User: The target is a DUF6483 family protein: MTQGMEELGRGTLLWKLSREVLGKDSTDYIPTGEHPETDLLFLKLNLLLDRGDFNKAEDMLFEAAEEELPGTLELAVDVYARLNQLPEAALQAGNYSKEEIREGLLDLMEQFGIRL

The starting minibinder is: DRIARFAATAGTPDGRMKIGVRISHVQRKLAYAQREFAKTGSEEARREIVEDEEEIAALKRLLQ

This is the structural model for those sequences.
Amino acid sequence: MTQGMEELGRGTLLWKLSREVLGKDSTDYIPTGEHPETDLLFLKLNLLLDRGDFNKAEDMLFEAAEEELPGTLELAVDVYARLNQLPEAALQAGNYSKEEIREGLLDLMEQFGIRL
Amino acid sequence: DRIARFAATAGTPDGRMKIGVRISHVQRKLAYAQREFAKTGSEEARREIVEDEEEIAALKRLLQ
């Protein structure tokens, strides 16, 4: 199935990353204490998402990826999945868009060297 | 300092790829800041435009 990628957009990317790369049946990040710094980042990102600071949340994800913080991909999948569930109007109010979810995911996949 | 971190590995293919990813990300930030400035004239958006443009230029210099 190397064509017909029209709906292989942000939602499909999220589930393929979760199932095929992370080995999970969920897009959720569950803080377990295994990665305490990433658990703390998760809490900070939740606050940012609640405030509608979507671009700042995305910036923190890319910073974590650049610093090679363990668990960042799993955390990113959770954040982008939550953004994907918001209505367009809510994203636009935070100066963001559904189109940016796919672009961000592809960039992070490239950062991590992931090919699906 | 972000630019210094990227510069440390800019001589490698992996380092150059990561610089490219950062440029792509900052270009999207710039586009949103430009749209916000066009709509509102926000001082915050204007400052971000300058900062993002400067970061992109610095990152591109690392790829020369």
């Amino acid at each position: 199935m190397t064509q017909g990628m029209e709906e292989l957009g942000r939602g499909t990317l999220l589930w393929k990353l979760s199932r095929e790369v992370l080995g999970k049946d969920s897009t959720d990040y569950i803080p377990t204490g295994e990665h305490p710094e990433t658990d703390l980042l998760f809490l900070k990102l939740n606050l940012l998402l609640d405030r509608g600071d979507f671009n700042k949340a995305e910036d923190m994800l890319f910073e974590a990826a650049e610093e090679e913080l363990p668990g960042t991909l799993e955390l990113a999948v959770d954040v982008y999945a939550r953004l994907n569930q918001l209505p367009e109007a809510a994203l636009q109010a935070g100066n963001y868009s559904k189109e940016e979810i796919r672009e961000g995911l592809l960039d992070l996949m490239e950062q991590f060297g992931i090919r699906l | 300092d972000r630019i210094a971190r990227f510069a440390a590995t800019a001589g490698t293919p992996d380092g150059r790829m990561k610089i490219g990813v950062r440029i792509s990300h900052v270009q999207r930030k710039l586009a949103y800041a430009q749209r916000e400035f066009a709509k509102t004239g926000s001082e915050e958006a204007r400052r971000e435009i300058v900062e993002d443009e400067e970061e992109i230029a610095a990152l591109k210099r690392l790829l020369q």

Expert: All structures and binding effects discussed here are computed, not measured.

User: Binder His25, on helix 2, rests against target Glu58 and Phe62 and hydrogen-bonds to Asp59. What does His25Arg do?

Expert: Predicted binding is much stronger, and this candidate becomes the parent. Arg25 keeps the packing and forms salt bridges with target Glu58 and Asp107, although binder Ser24 loses its hydrogen bond to Asp107. A long, positive side chain probably suits this acidic patch.

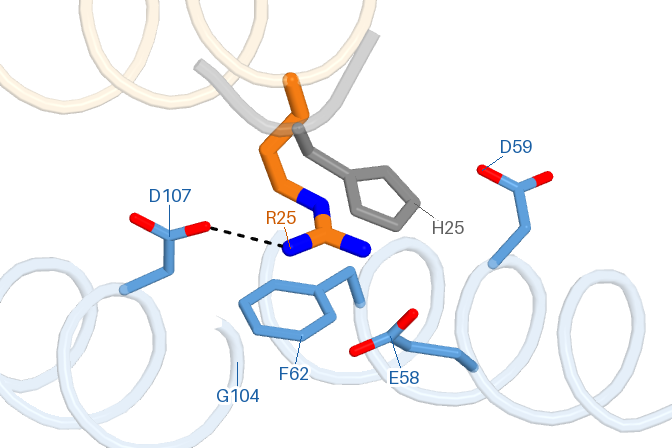
His25Arg is shown with the old side chain gray, the new one orange, and target Glu58, Asp59, Phe62 and Asp107 blue. Each close-up shows one of several predicted models, with close polar atoms joined by dashes; the description keeps to bonds found in a majority of the models.

User: On helix 1, binder Arg2 forms salt bridges with target Asp59 and Glu66 and touches Glu63. What about Arg2Thr?

Expert: Predicted affinity is lower, so Arg2 stays. Thr2 makes no lasting target contact, probably because it is too short and lacks the charge to pair with those carboxylates.

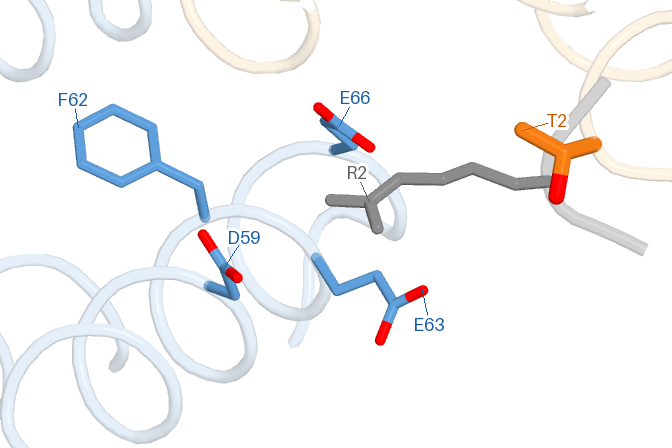
Arg2Thr is shown beside target Asp59, Phe62, Glu63 and Glu66.

User: Binder Arg25 pairs with target Glu58 and Asp107, binder Arg28 with Asp107, and binder Tyr32 hydrogen-bonds to target Asn95. How does Arg25Leu/Arg28Ala/Tyr32Trp fare?

Expert: It is expected to reduce affinity sharply and is dropped. No reliable binding arrangement emerges. Removing positive charges from an acidic interface is a plausible cause, but the mutations cannot be judged separately.

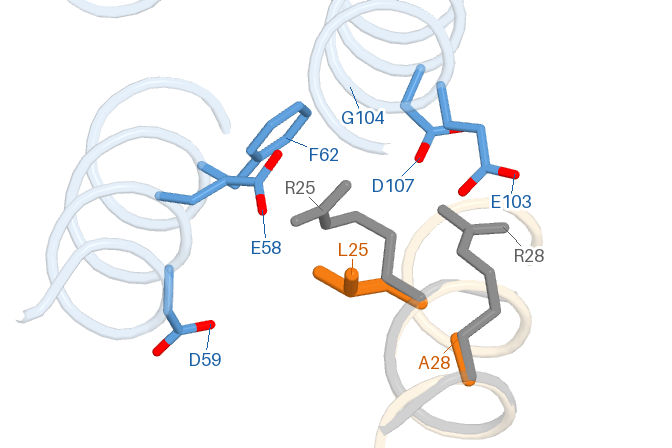
Arg25Leu and Arg28Ala are overlaid on the parent's pose near target Glu58, Phe62, Glu103 and Asp107.

User: And Lys18Tyr/Val21Asn/Tyr32Gln? In the parent, these residues contact target Glu68 and Gln111, Glu110, and Asn95, respectively.

Expert: Predicted binding is far weaker, and the parent stands. The candidate's placement is uncertain, so its contacts are unknown. Losing the lysine's salt bridge to target Glu68 may contribute.

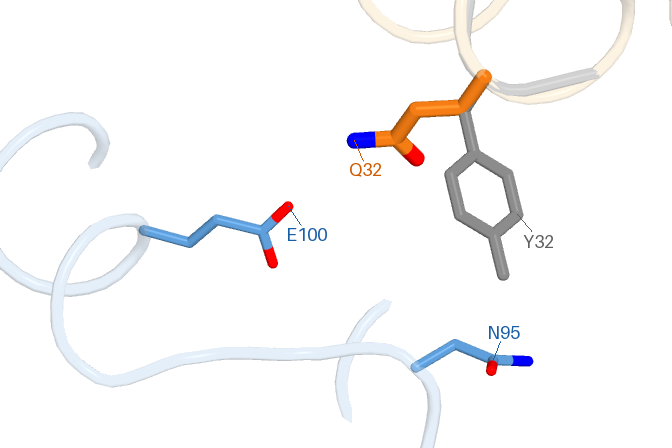
Tyr32Gln is superimposed on the parent's pose beside target Asn95 and Glu100.

User: What does Arg2Asp do to the binder where it meets target Asp59, Glu63 and Glu66?

Expert: Predicted affinity is much lower, so the arginine remains. Asp2 finds no stable partner. Placing a negative charge near these acids likely adds repulsion, which would explain a larger penalty than with threonine.

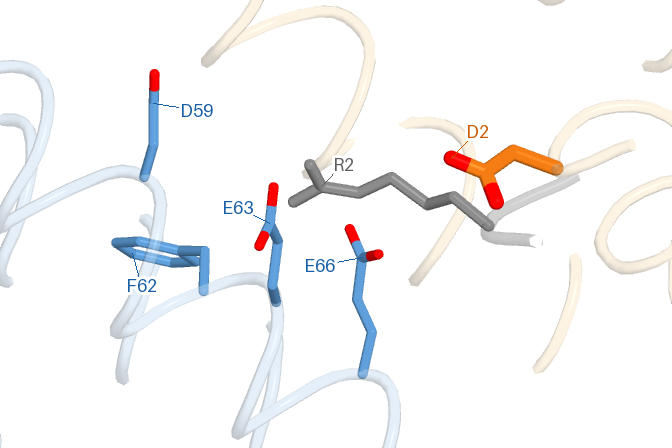
Arg2Asp appears with target Asp59, Phe62, Glu63 and Glu66.

User: Binder Lys18, on helix 2, forms a salt bridge with target Glu68 and leans on Gln111. What happens with Lys18Ile?

Expert: This mutation is expected to reduce affinity greatly and is not kept. The binder cannot be placed with confidence. Isoleucine lacks lysine's reach and charge, suggesting that the salt bridge is an important anchor.

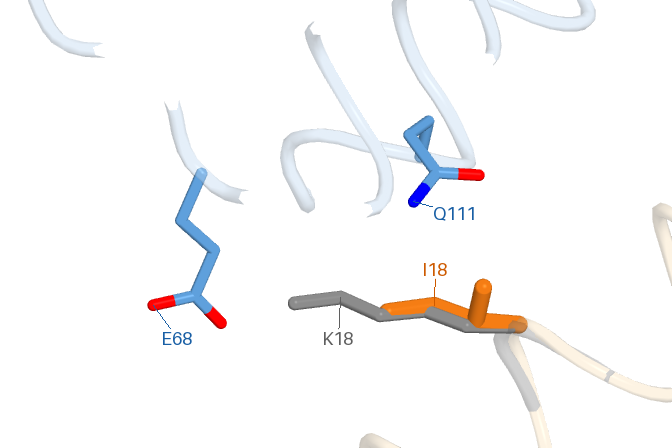
Lys18Ile is laid onto the parent's pose near target Glu68 and Gln111.

User: Farther along helix 2, Tyr32 lies against target Asn95 and hydrogen-bonds to it. How about Tyr32Arg?

Expert: Predicted binding is stronger, and the parent now carries His25Arg/Tyr32Arg. Arg32 forms salt bridges with target Glu58 and Glu100, hydrogen-bonds to Asn55, makes a backbone hydrogen bond with Asn95, and packs against Asn55 and Tyr96. Its guanidinium group seems well matched to this cluster of acids and amides.

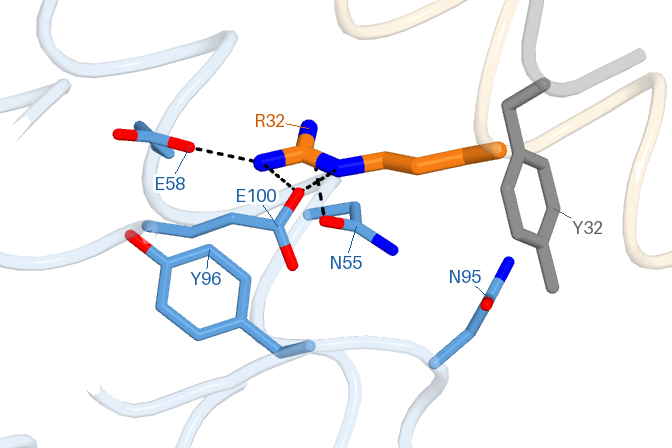
Tyr32Arg is shown among target Asn55, Glu58, Asn95, Tyr96 and Glu100.

User: With binder Arg32 engaging that cluster, what is the effect of Arg32Phe?

Expert: Predicted affinity is far lower, so Arg32 is retained. Phe32 only rests against target Asn95. The likely reason is that a nonpolar ring cannot replace the salt bridges and hydrogen bonds.

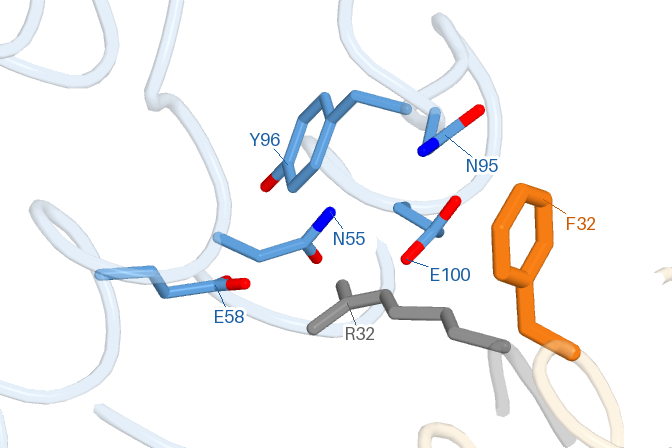
Arg32Phe is drawn with target Asn55, Glu58, Asn95, Tyr96 and Glu100.

User: In this parent, Arg2 pairs with target Glu63 and Glu66. What does Arg2His give?

Expert: Predicted binding is about the same, and the parent is kept. His2 has no persistent contact, while binder Arg22 picks up a salt bridge to target Glu66. That bridge also appears with threonine and aspartate, so the contacts do not explain why histidine is tolerated. The different parent may matter.

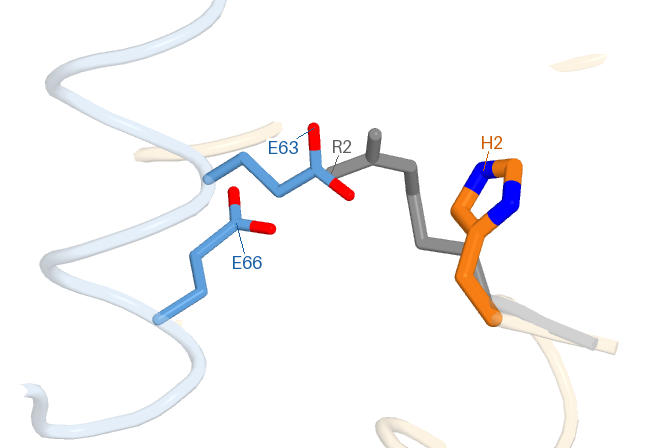
Arg2His is shown near target Glu63 and Glu66.

User: Binder Glu48, on helix 3, has no stable contact with the target. What about Glu48Gln?

Expert: Predicted affinity is essentially unchanged, and the mutation is not carried forward. Gln48 also stays clear of the target, so this charge probably matters little.

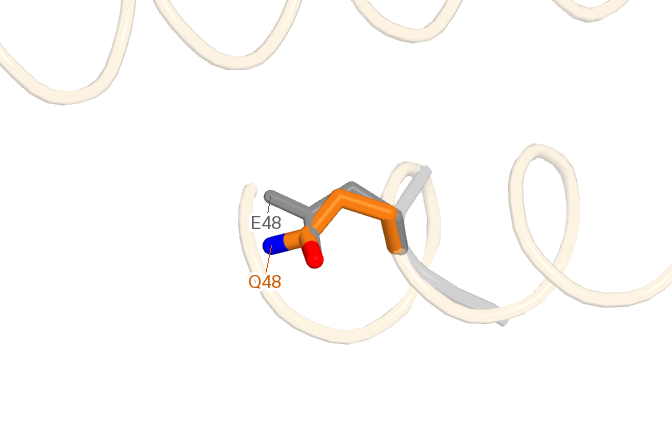
Glu48Gln is shown with no target residue near enough to draw.

User: Binder Val21, on helix 2, now nestles among target Phe62, Asp107, Glu110 and Gln111. How does Val21Arg do?

Expert: Predicted binding is much weaker, so valine stays. Arg21 touches only target Glu110, and binder Arg2, Arg5 and Phe6 lose their contacts with target Glu66. Despite the nearby acids, this spot seems to need compact, nonpolar packing.

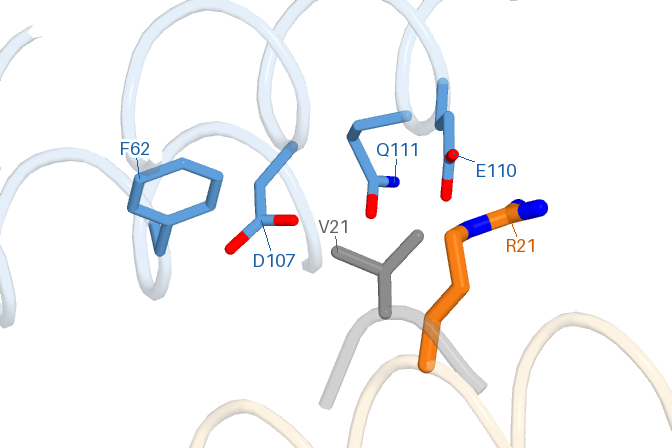
Val21Arg appears among target Phe62, Asp107, Glu110 and Gln111.

User: Consider Val21Leu/Arg28His/Arg35Tyr. Besides the valine's packing, binder Arg28 contacts target Glu103 and Asp107, and binder Arg35 contacts target Asn95 and Glu100. What follows?

Expert: The combination is expected to reduce affinity substantially and is set aside. It yields no trustworthy model of the complex. Lost salt bridges or crowding by leucine could each be responsible.

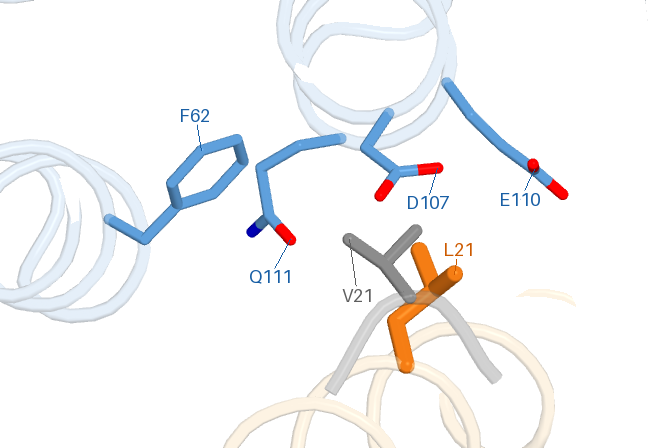
Val21Leu is drawn with target Phe62, Asp107, Glu110 and Gln111.

User: What about Lys18Val/Arg25His/Arg32Gln? The original residues form salt bridges with target Glu68, with Glu58 and Asp59, and with Glu58 and Glu100, respectively.

Expert: Predicted affinity is much lower, leaving the parent in place. How this candidate would sit on the target is unclear. The combined loss of positive charge is a likely cause, though no single mutation can be blamed.

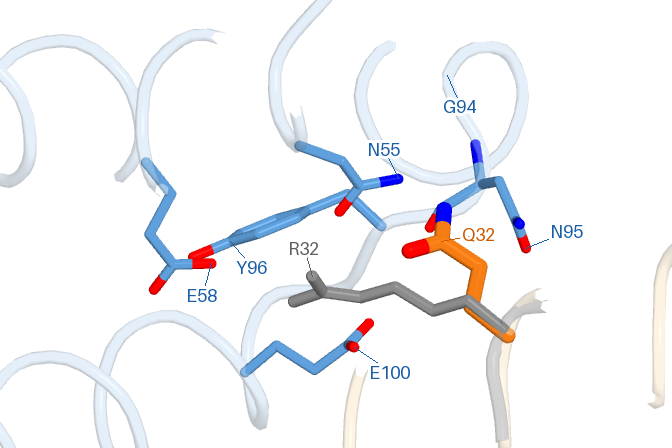
Arg32Gln is overlaid on the parent's pose near target Asn55, Glu58, Asn95 and Glu100.

User: And Val21Lys, where the binder's valine touches target Phe62, Asp107, Glu110 and Gln111?

Expert: Predicted binding is far weaker, and Val21 is retained. Lys21 hydrogen-bonds to the backbone of target Glu110 and touches Glu110 and Gln111, but gives up Phe62 and Asp107. As with arginine, a long, charged chain seems a poor substitute for valine's close fit.

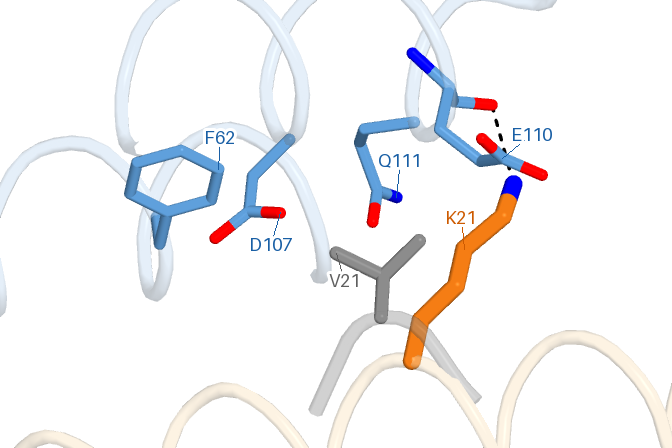
Val21Lys is shown beside target Phe62, Asp107, Glu110 and Gln111.

User: On binder helix 2, Met17 touches target Glu110, Arg25 pairs with target Glu58 and Asp59, and Lys39 has no regular partner. What does Met17Arg/Arg25His/Lys39Ala do?

Expert: It is expected to enhance affinity, and it becomes the parent. Arg17 still touches target Glu110 and adds hydrogen bonds to the backbone of Glu110 and Gln111. His25 hydrogen-bonds to target Asp59 and packs against it and Phe62, while Ala39 stays off the interface. The new backbone bonds may help offset the lost salt bridges, but no mutation's contribution is isolated.

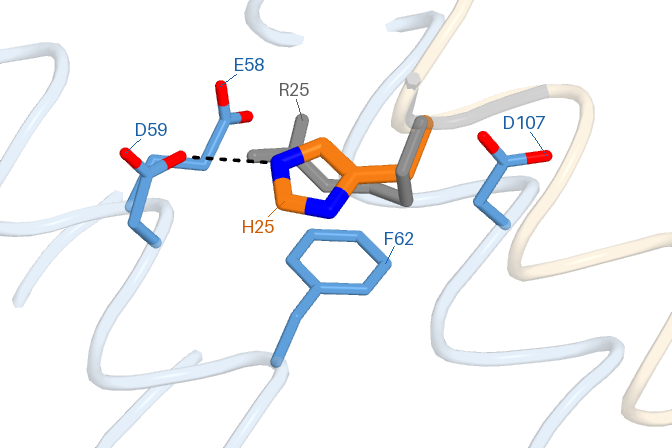
Arg25His appears with target Glu58, Asp59, Phe62 and Asp107.

User: Binder Asp14, on helix 2, makes no sustained target contact. What happens with Asp14Glu?

Expert: Predicted affinity is about level, so the parent stays. Glu14 does not engage the target either, which probably explains why this conservative swap is neutral.

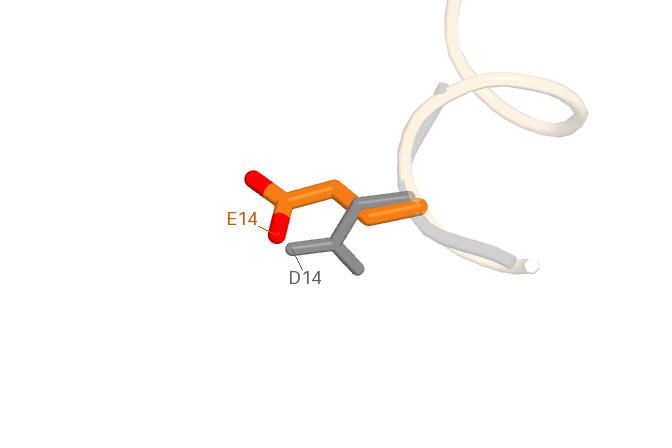
Asp14Glu is shown with no target residue in drawing range.

User: Which design is best overall, and what does this target want from a binder?

Expert: The best carries Met17Arg/Tyr32Arg/Lys39Ala, with position 25 back to histidine, and its predicted binding is much stronger than the starting design's. Its sequence is: DRIARFAATAGTPDGRRKIGVRISHVQRKLARAQREFAATGSEEARREIVEDEEEIAALKRLLQ

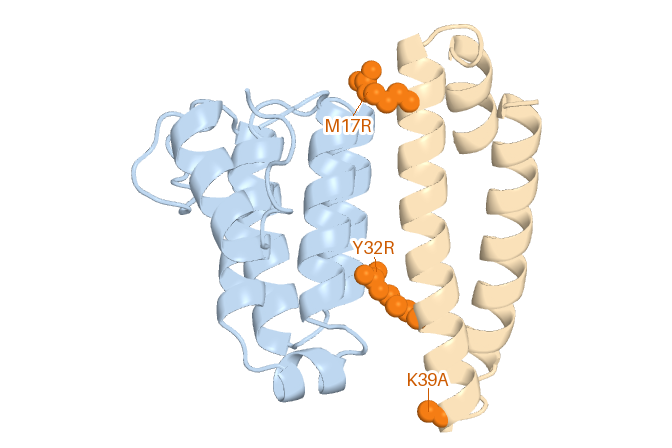
The whole complex shows the target in pale blue and the binder in pale orange, with Met17Arg, Tyr32Arg and Lys39Ala as orange spheres.

The predictions favor a positively charged helix 2 facing the target's acidic surface. The clearest preferences in the binder are lysine at 18 for target Glu68, a compact valine at 21 against target Phe62, and arginine at 32 for target Glu58, Glu100 and the neighboring amides.

In the confidently modelled final interface, binder Arg28, Lys29 and Arg35 add salt bridges to target Asp107, Asp59 and Glu100, respectively, and binder Arg17 reaches the target backbone, though none is tested alone. At binder position 25, arginine is strongly favored in the starting design, yet histidine serves in the best one. On helix 1, Arg2 and Arg5 engage target glutamates, with histidine tolerated at position 2 in a later parent.

The predictions argue against aspartate or threonine at binder position 2, isoleucine at 18, long charged side chains at 21, phenylalanine at 32, and removing several interface charges together. Added positive charge appears to help where it reaches a partner without displacing close packing.